Client: The target is a SAM-dependent methyltransferase from Secundilactobacillus collinoides, perhaps only one domain of it. Its sequence is: MNLNGRLICEFGAAGNVAAICGAFGDELHALGLHYQVPFFFPETTAYQQLLEKHGFEVTDILAYDRPTILQGGMQGLGNWVQQFFESDLSCLSDTQQEMVIAHMADHLQDKLWVDDHWEADYRRLRVVARKIN
The binder is a 64-residue miniprotein, and its starting sequence is: MTEEEAKNFKPKKGWNYNFVFDKDGKLHAAILPYENKHPGGFSKKEKEELPEWAAKRLERILKR

Predicted starting complex, target first:
């Protein structure tokens, strides 16, 4: 084998934003609404197999936690929820959306409110793979 | 950007990154920052998008 081209990447791993997604799903279920996670957050082994299927050899793969400060102070969590759950929120009134976010803040504060800001519970999958054919 | 820099790359918070290097270590393509509607970069429907893109890119480069 003489192909040594490489892919180096990082994106969301299994468990990425699990606390936020869990709290959101609980609020929608409490309203009698269906919530199904649409995100691809793979386990390391599954993603390694997917890359191998496409002709890569994985030389390094690592999942790690990277809690990340959200901008916007008190509004940081709500801003994040409105950005990434926009389609799921679209069927709710403005008042219902505010209620969902307020309930999420109440439930997440012990874990995700740090000093004067929210932190998203990001978990990253970092991969180094070489093309073998 | 070098491969070593890419292996230690610290993107802006929450961003994804993808780098493709040829056999000589030359950067040939990057997706930075990956702006999308999903935390972590991909929906379930898009799970093969990056592997397919990277493989096709490298196949073209390495044929030359």
């Amino acid at each position: 084998m003489n192909l040594n081209g490489r892919l180096i990447c990082e994106f969301g791993a299994a468990g990425n934003v699990a606390a936020i997604c869990g709290a959101f799903g609980d609020e929608l279920h409490a309203l009698g609404l269906h919530y199904q996670v649409p995100f691809f957050f793979p386990e390391t082994t599954a993603y390694q197999q997917l890359l191998e299927k496409h002709g890569f050899e994985v030389t390094d793969i690592l999942a790690y936690d990277r809690p990340t400060i959200l901008q916007g102070g008190m509004q940081g969590l709500g801003n994040w929820v409105q950005q990434f759950f926009e389609s799921d929120l679209s069927c709710l009134s403005d008042t219902q959306q505010e209620m969902v976010i307020a309930h999420m803040a109440d439930h997440l504060q012990d874990k995700l409110w740090v000093d004067d800001h929210w932190e998203a519970d990001y978990r990253r999958l970092r991969v180094v793979a070489r093309k073998i054919n | 950007m070098t491969e070593e820099e890419a292996k230690n790359f610290k993107p802006k918070k929450g961003w994804n990154y993808n780098f493709v290097f040829d056999k000589d270590g030359k950067l040939h393509a990057a997706i930075l920052p990956y702006e999308n509607k999903h935390p972590g970069g991909f929906s379930k429907k898009e799970k093969e998008e990056l592997p397919e893109w990277a493989a096709k890119r490298l196949e073209r480069i390495l044929k030359r």
Where does it sit?

Consultant: Every structure here, and every effect on binding, is a computer's prediction and not a laboratory measurement. In the model, the binder's first strand (Tyr17 to Phe21) lies along the target strand from Arg6 to Gly12, pairing backbone to backbone. The binder's loop around Pro39 and Phe42 meets target aromatics: Phe11, Phe39, Phe40, Trp80 and Phe84. Its second helix covers target residues Leu50, Leu51, His54, Phe56 and Lys131. Basic target residues, Arg6, Arg124, Arg126 and Lys131, ring much of the site.

Client: Start with the first helix. What does alanine 6 to valine do to the binder's affinity for the target?

Consultant: Nothing meaningful; predicted affinity holds steady, and the starting design remains the running best. Ala6 rests on the target's Ile8. Val6 leans on Arg6 and Val128 instead, and its backbone hydrogen-bonds to Arg126, but neighbouring Lys7 loses its packing on Ile8 and Val128. The gains and losses plausibly cancel.

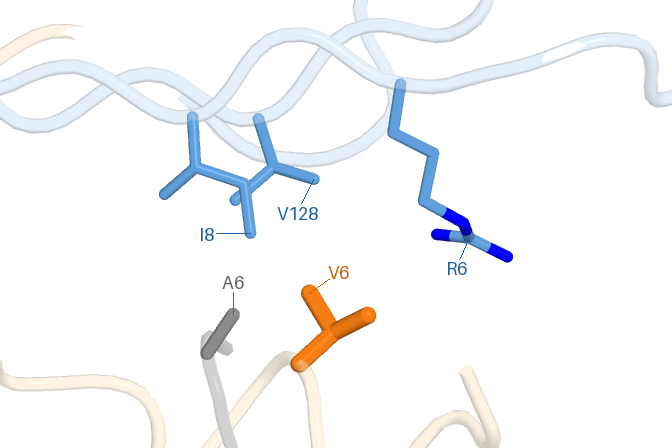
Alanine 6 to valine, with the old side chain gray, the new one orange and target residues Arg6, Ile8 and Val128 blue. Dashes in these pictures mark polar contacts in a single prediction; a bond that most other predictions lack is treated as absent in the text.

Client: Is it correct to say that the variant with lysine 23 to aspartate, lysine 37 to tyrosine, serine 43 to leucine and lysine 44 to tyrosine outperforms the running best in binding the target?

Consultant: Incorrect; it is predicted to underperform by a wide margin, so none of the four is kept. Lys44 had mattered most, with a side-chain hydrogen bond to the backbone of the target's Val37, backbone pairing with Pro38, and packing on Phe39. The other three made only slight contact. The variant gives no reliable pose, so the new contacts can't be read and no single mutation can be blamed.

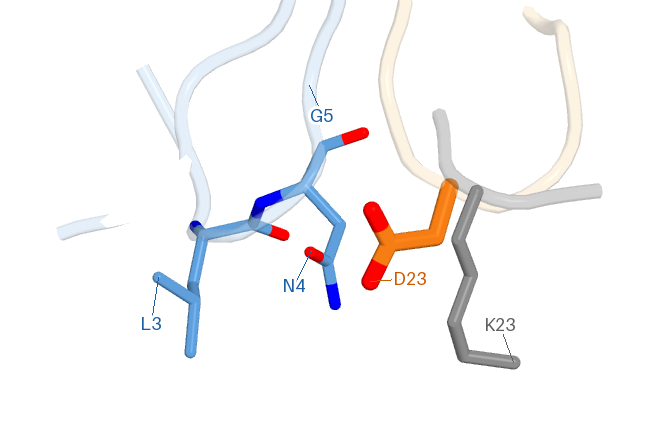
Lysine 23 to aspartate, near target residues Leu3, Asn4 and Gly5.

Client: Does the pairing of glutamate 3 to asparagine with phenylalanine 19 to serine tend to improve or spoil binding?

Consultant: It seems to do neither, by prediction, and the running best stands. Glu3 forms a salt bridge with the target's Arg6; Asn3, being uncharged, keeps only a hydrogen bond to it. Residue 19 pairs with Ile8 through its backbone, and Ser19 still does. That may be why losing the ring costs so little.

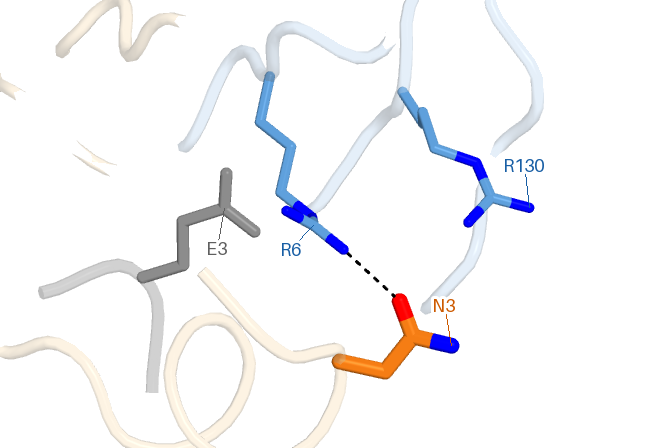
Glutamate 3 to asparagine, beside target residues Arg6 and Arg130.

Client: Suppose lysine 37 to arginine were present. Would this be a poorer binder?

Consultant: No, about as good as before, according to the prediction, so the running best is unchanged. Lys37 sits in the loop before helix 2 and only grazes the target's Phe84. Arg37 does the same with the same positive charge, so little is expected to change.

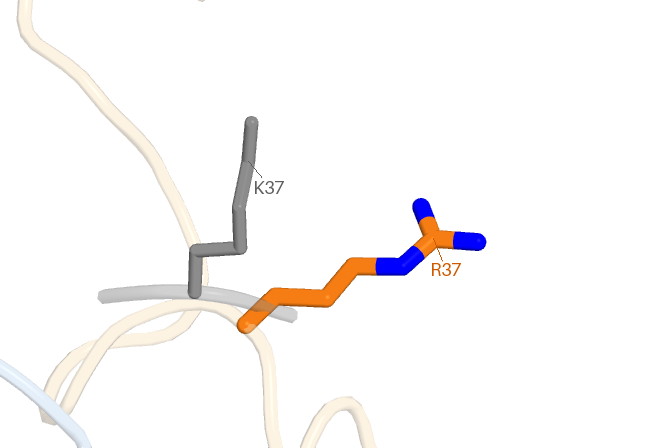
Lysine 37 to arginine, with no target residue close enough to be drawn.

Client: Predict the direction in which asparagine 18 to valine shifts affinity.

Consultant: Upward; affinity likely rises, and Val18 enters the running best. Both side chains pack on the target's Cys9 from the middle of the binder's first strand. Valine is apolar where asparagine is polar, which probably suits that neighbour better. The gain comes despite some loosening elsewhere: Phe42 gives up its pairing and packing with Phe40.

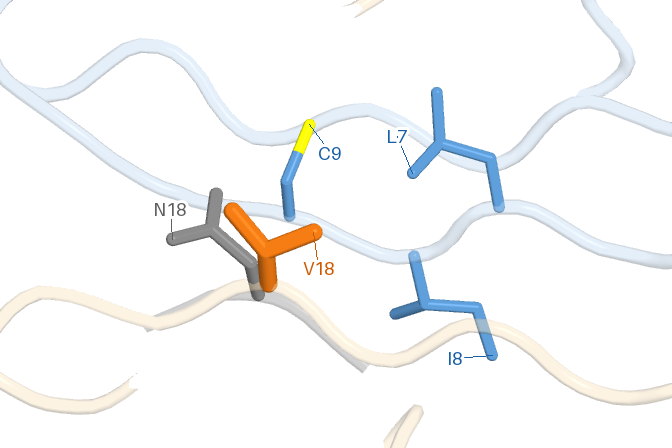
Asparagine 18 to valine, against target residues Leu7, Ile8 and Cys9.

Client: Characterise the binding outcome of glutamate 35 to arginine on that new background.

Consultant: Unchanged binding, as predicted; Glu35 stays. Glu35 packs on the target's Phe84 and Tyr122 and hydrogen-bonds to Tyr122. Arg35 makes no steady contact at all. That the loss costs nothing noticeable suggests those contacts contribute little.

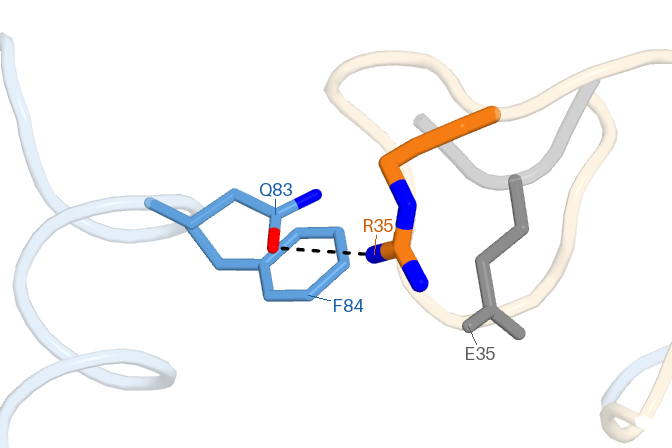
Glutamate 35 to arginine, near target residues Gln83 and Phe84.

Client: What do tyrosine 17 to alanine and lysine 23 to aspartate, together, do to affinity?

Consultant: They raise it, in the prediction, and both join the running best. Tyr17 packs on the target's Ile8, Cys9 and Glu10 and hydrogen-bonds to Glu10. Ala17 drops all of that but keeps the backbone pairing with Glu10. Asp23 still packs on Asn4, as Lys23 did. Nearby, Pro11 now packs on Glu10, and the backbones of Phe9 and Asn36 reach Arg126 and Gln83. The contacts don't show which mutation helps, only that the large ring at 17 is dispensable here.

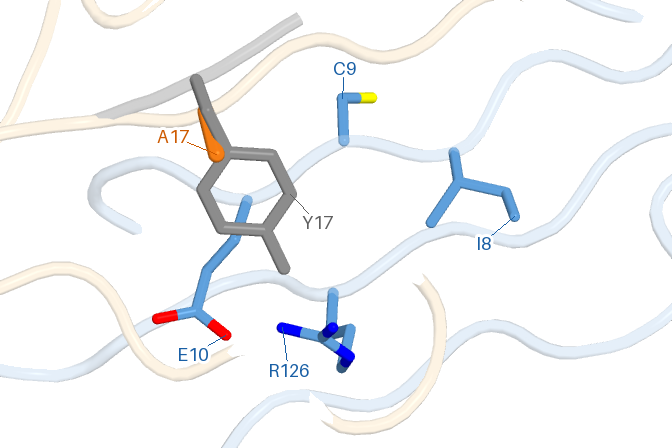
Tyrosine 17 to alanine, beside target residues Ile8, Cys9, Glu10 and Arg126.

Client: Is it correct to say that asparagine 8 to tryptophan with asparagine 16 to arginine outperforms the running best?

Consultant: Incorrect; it is predicted to underperform, and neither is kept. Residue 8 merely brushes the target's Arg126 before and after. Asn16 packs on Phe11 and hydrogen-bonds to Arg124, whereas Arg16 only skims them. Placing a positive charge beside Arg124 is a likely reason, though the tryptophan can't be cleared.

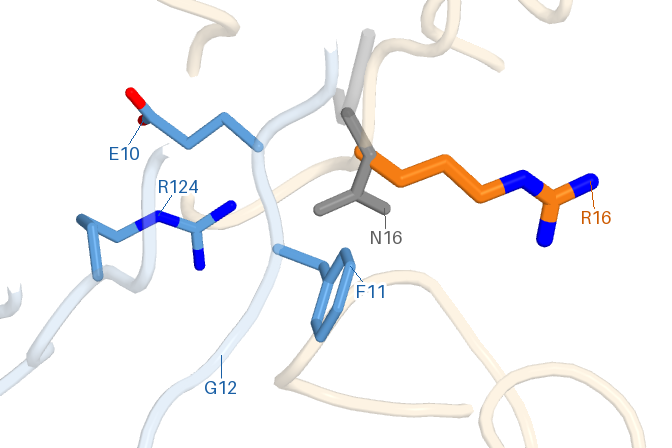
Asparagine 16 to arginine, near target residues Glu10, Phe11, Gly12 and Arg124.

Client: Do lysine 7 to leucine, lysine 13 to glutamate, alanine 17 to tyrosine and proline 39 to serine, taken together, improve or spoil binding?

Consultant: They tend to spoil it, the prediction says, so the running best stays. Leu7 and Glu13 keep the contacts of the lysines they replace. Tyr17 regains its packing on Ile8, Cys9 and Glu10. The clear loss is at 39: Pro39 packs on the target's Val17, Phe39, Trp80 and Phe84, while Ser39 just touches Phe84. A small polar side chain probably fills that aromatic pocket poorly, but the four mutations aren't separated.

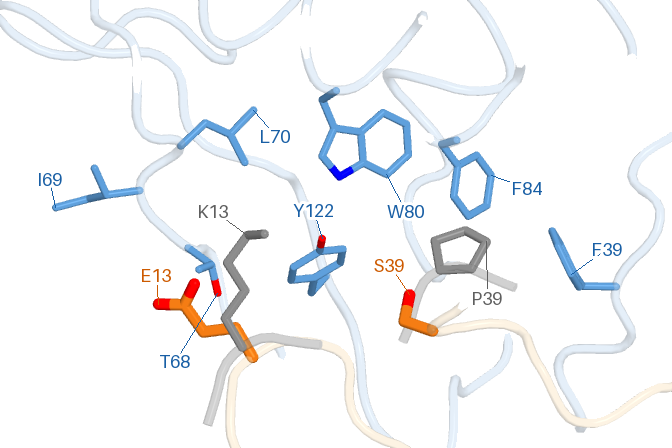
Proline 39 to serine and lysine 13 to glutamate, with target residues including Phe39, Thr68, Trp80, Phe84 and Tyr122.

Client: Suppose lysine 7 to leucine and lysine 47 to isoleucine were present. Would this be a poorer binder?

Consultant: No, about as good as before by prediction, and neither is carried forward. Leu7 again matches Lys7, packing on the target's Ile8 and Val128. Lys47 packs on Phe11 and hydrogen-bonds to the backbone of Phe40; Ile47 swaps that bond for packing on Phe40, Pro42 and Tyr47. Meanwhile Glu3 loses its salt bridge with Arg6, which may offset the gain.

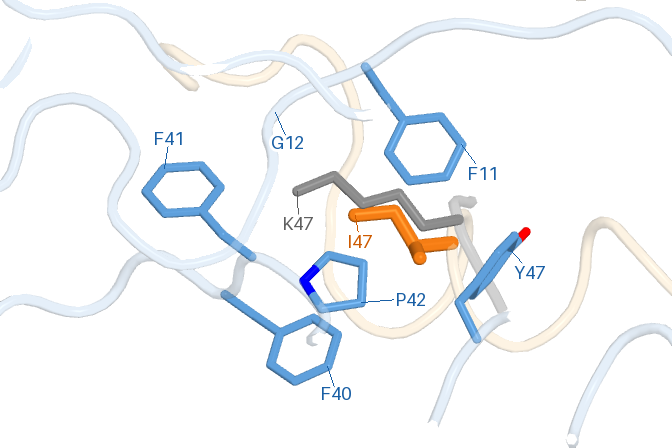
Lysine 47 to isoleucine, among target residues Phe11, Gly12, Phe40, Phe41, Pro42 and Tyr47.

Client: Predict the direction for phenylalanine 21 to glutamate, glutamate 35 to valine, phenylalanine 42 to histidine and alanine 55 to proline.

Consultant: Downward; affinity likely drops, and steeply. All four are left out. Phe21 packs on the target's Ile8 and pairs with Arg6 through its backbone, Phe42 packs on Phe11, and Ala55 sits on Phe56 and Lys131 within helix 2. No trustworthy pose emerges, so the blame stays shared. A charged side chain facing Ile8 and a proline inside a helix are both plausible culprits.

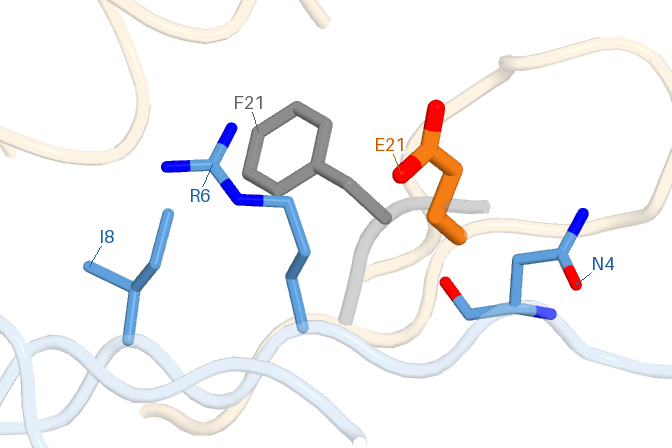
Phenylalanine 21 to glutamate, near target residues Asn4, Arg6 and Ile8.

Client: Characterise the binding outcome of lysine 13 to glutamate on its own.

Consultant: Impaired binding, by prediction, so Lys13 stays for now. Both side chains pack on the target's Thr68, and the variant even gains a little packing elsewhere. The contacts don't explain the drop.

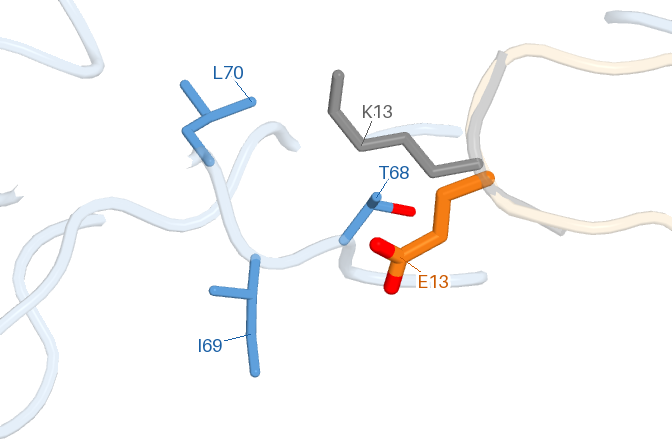
Lysine 13 to glutamate, beside target residues Thr68, Ile69 and Leu70.

Client: What do alanine 6 to valine, lysine 37 to arginine and leucine 50 to phenylalanine do to affinity?

Consultant: They lower it, and the predicted fall is large; the running best holds. Val6 and Arg37 keep their predecessors' contacts, and each is neutral alone on the starting design. That points suspicion at Phe50, without proving it. Yet Phe50 still packs on the target's Cys9 and adds Leu7, so the contacts don't reveal the problem.

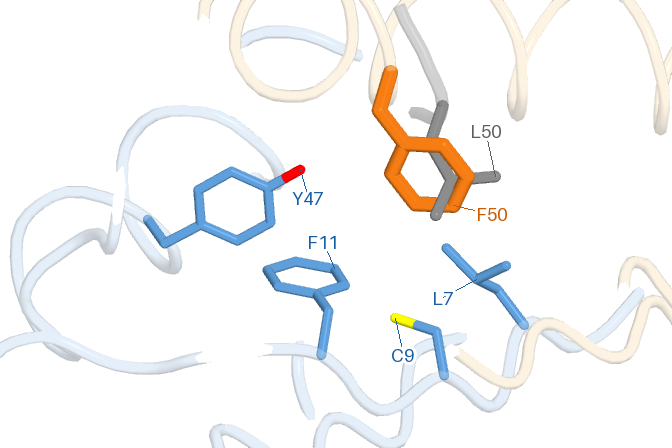
Leucine 50 to phenylalanine, near target residues Leu7, Cys9, Phe11 and Tyr47.

Client: Is it correct to say that phenylalanine 42 to tyrosine, glutamate 48 to threonine and glutamate 52 to tyrosine outperform the running best?

Consultant: Incorrect; the trio is predicted to underperform and is dropped. Tyr42 still packs on the target's Phe11, Tyr52 still packs on His54, and Thr48 gains packing on Phe40. Again, the contacts offer no explanation, and the three can't be told apart.

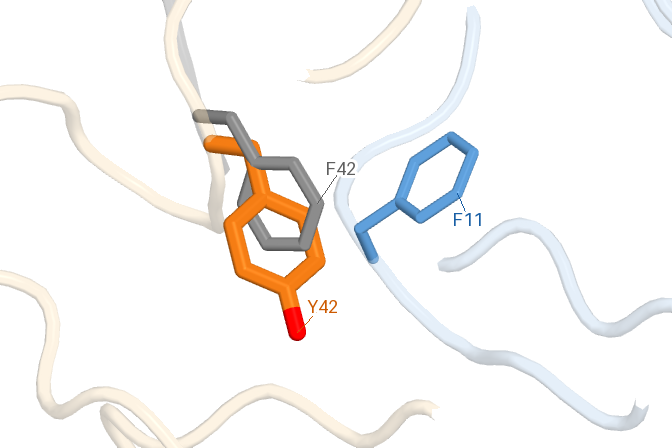
Phenylalanine 42 to tyrosine, against target residue Phe11.

Client: Do phenylalanine 9 to tyrosine, lysine 13 to glutamate, histidine 28 to threonine and lysine 47 to leucine improve or spoil binding?

Consultant: They tend to improve it, the prediction suggests, and all four enter the running best. Tyr9 keeps the backbone bond to the target's Arg126, and residue 28 touches nothing steadily either way. Glu13 now bonds through its backbone to Tyr122. Leu47 packs on Phe11, Phe40 and Pro42, where an apolar side chain plausibly fits better than a charged one. Still, the similar Ile47 brought no gain alongside Leu7, so the credit stays with the group. Glutamate 13, unfavourable alone, is at least tolerated in this company.

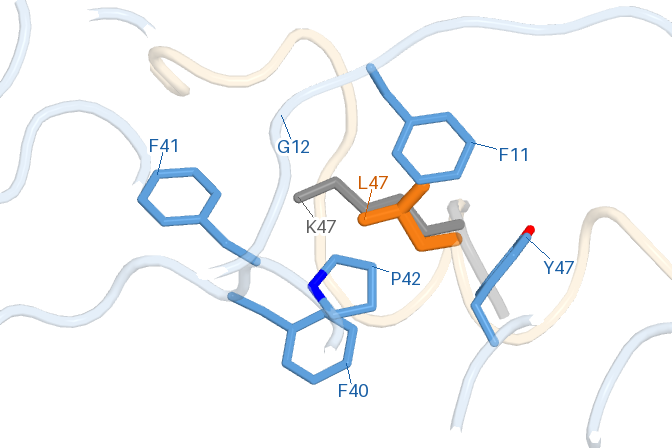
Lysine 47 to leucine, among target residues Phe11, Gly12, Phe40, Phe41, Pro42 and Tyr47.

Client: Suppose glutamate 35 to arginine were present on this background. Would it be a poorer binder?

Consultant: No, about as good as before, in the prediction, so Glu35 remains. Here Glu35 has no steady contact, while Arg35 packs on the target's Gln83 and hydrogen-bonds to it. The added contact seems to be worth little at this edge.

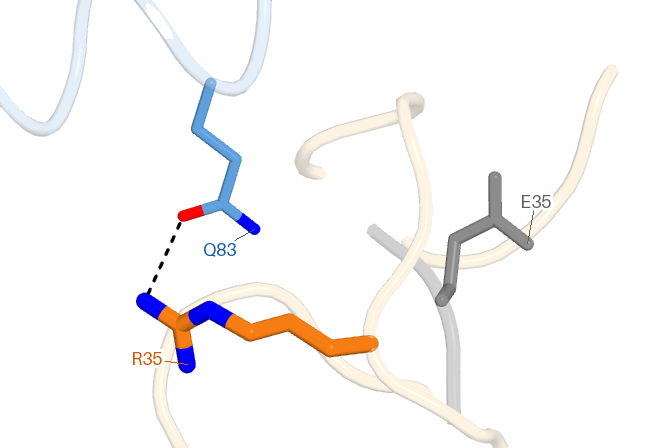
Glutamate 35 to arginine, beside target residue Gln83.

Client: Predict the direction for glutamate 35 to aspartate, asparagine 36 to proline and histidine 38 to asparagine.

Consultant: Upward; affinity likely rises, and all three are kept. Asp35 only grazes the target's Phe84, and Pro36 retains the backbone bond to Gln83. Asn38 actually gives up His38's packing on Phe39 and Phe41 and its bond to the Phe40 backbone. Elsewhere, Asn16 regains its hydrogen bond to Arg124, Tyr34 bonds to Gln83, and Phe19 packs on Ile8. Those gains may outweigh the loss, but the three mutations aren't separated.

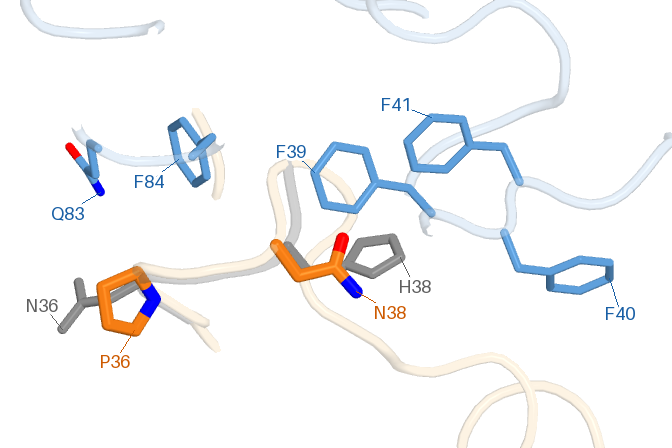
Histidine 38 to asparagine and asparagine 36 to proline, near target residues Phe39, Phe40, Phe41, Gln83 and Phe84.

Client: Which design ends up as the overall best?

Consultant: That last variant, which is predicted to bind far better than the starting design. It carries Tyr9, Glu13, Ala17, Val18, Asp23, Thr28, Asp35, Pro36, Asn38 and Leu47. Its sequence is: MTEEEAKNYKPKEGWNAVFVFDDDGKLTAAILPYDPKNPGGFSKKELEELPEWAAKRLERILKR

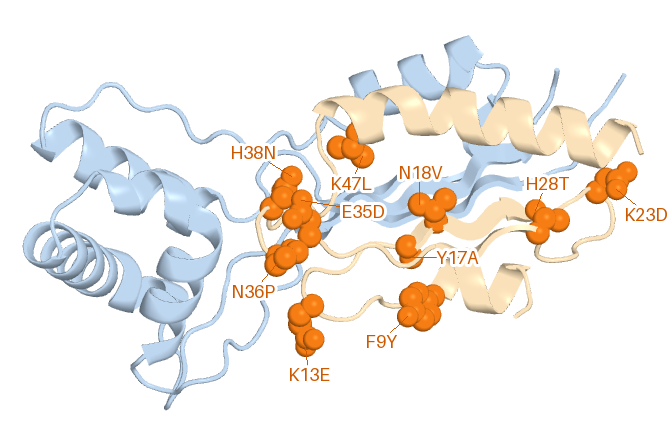
The whole final complex, with the target pale blue, the binder pale orange and the side chains that differ from the start shown as orange spheres.

Client: So what does this target want from a binder?

Consultant: The predictions favor a strand whose backbone pairs with the target's Arg6, Ile8 and Glu10. On it, position 18 wants a small apolar side chain against Cys9, position 17 needs no large ring, and Phe21 looks worth keeping against Ile8. Around the target's aromatics, they favor Pro39 in the pocket, Phe42 on Phe11, and probably an apolar residue at 47. Asn16 suits the spot between Phe11 and Arg124. In helix 2, Ala54, Ala55 and Leu58 cover Phe56, while Glu59 pairs with Lys131; Glu3 does the same for Arg6, though asparagine there, tested with another mutation, costs little.

Be wary of arginine at 16, serine at 39, glutamate at 21, proline at 55 and phenylalanine at 50. Each appears only in a group that fares worse, so these are suspicions. Positions 35 and 37 tolerate change when altered alone. Glutamate 13 depends on its company. And contact lists have limits: several variants keep their contacts and are still predicted to bind worse.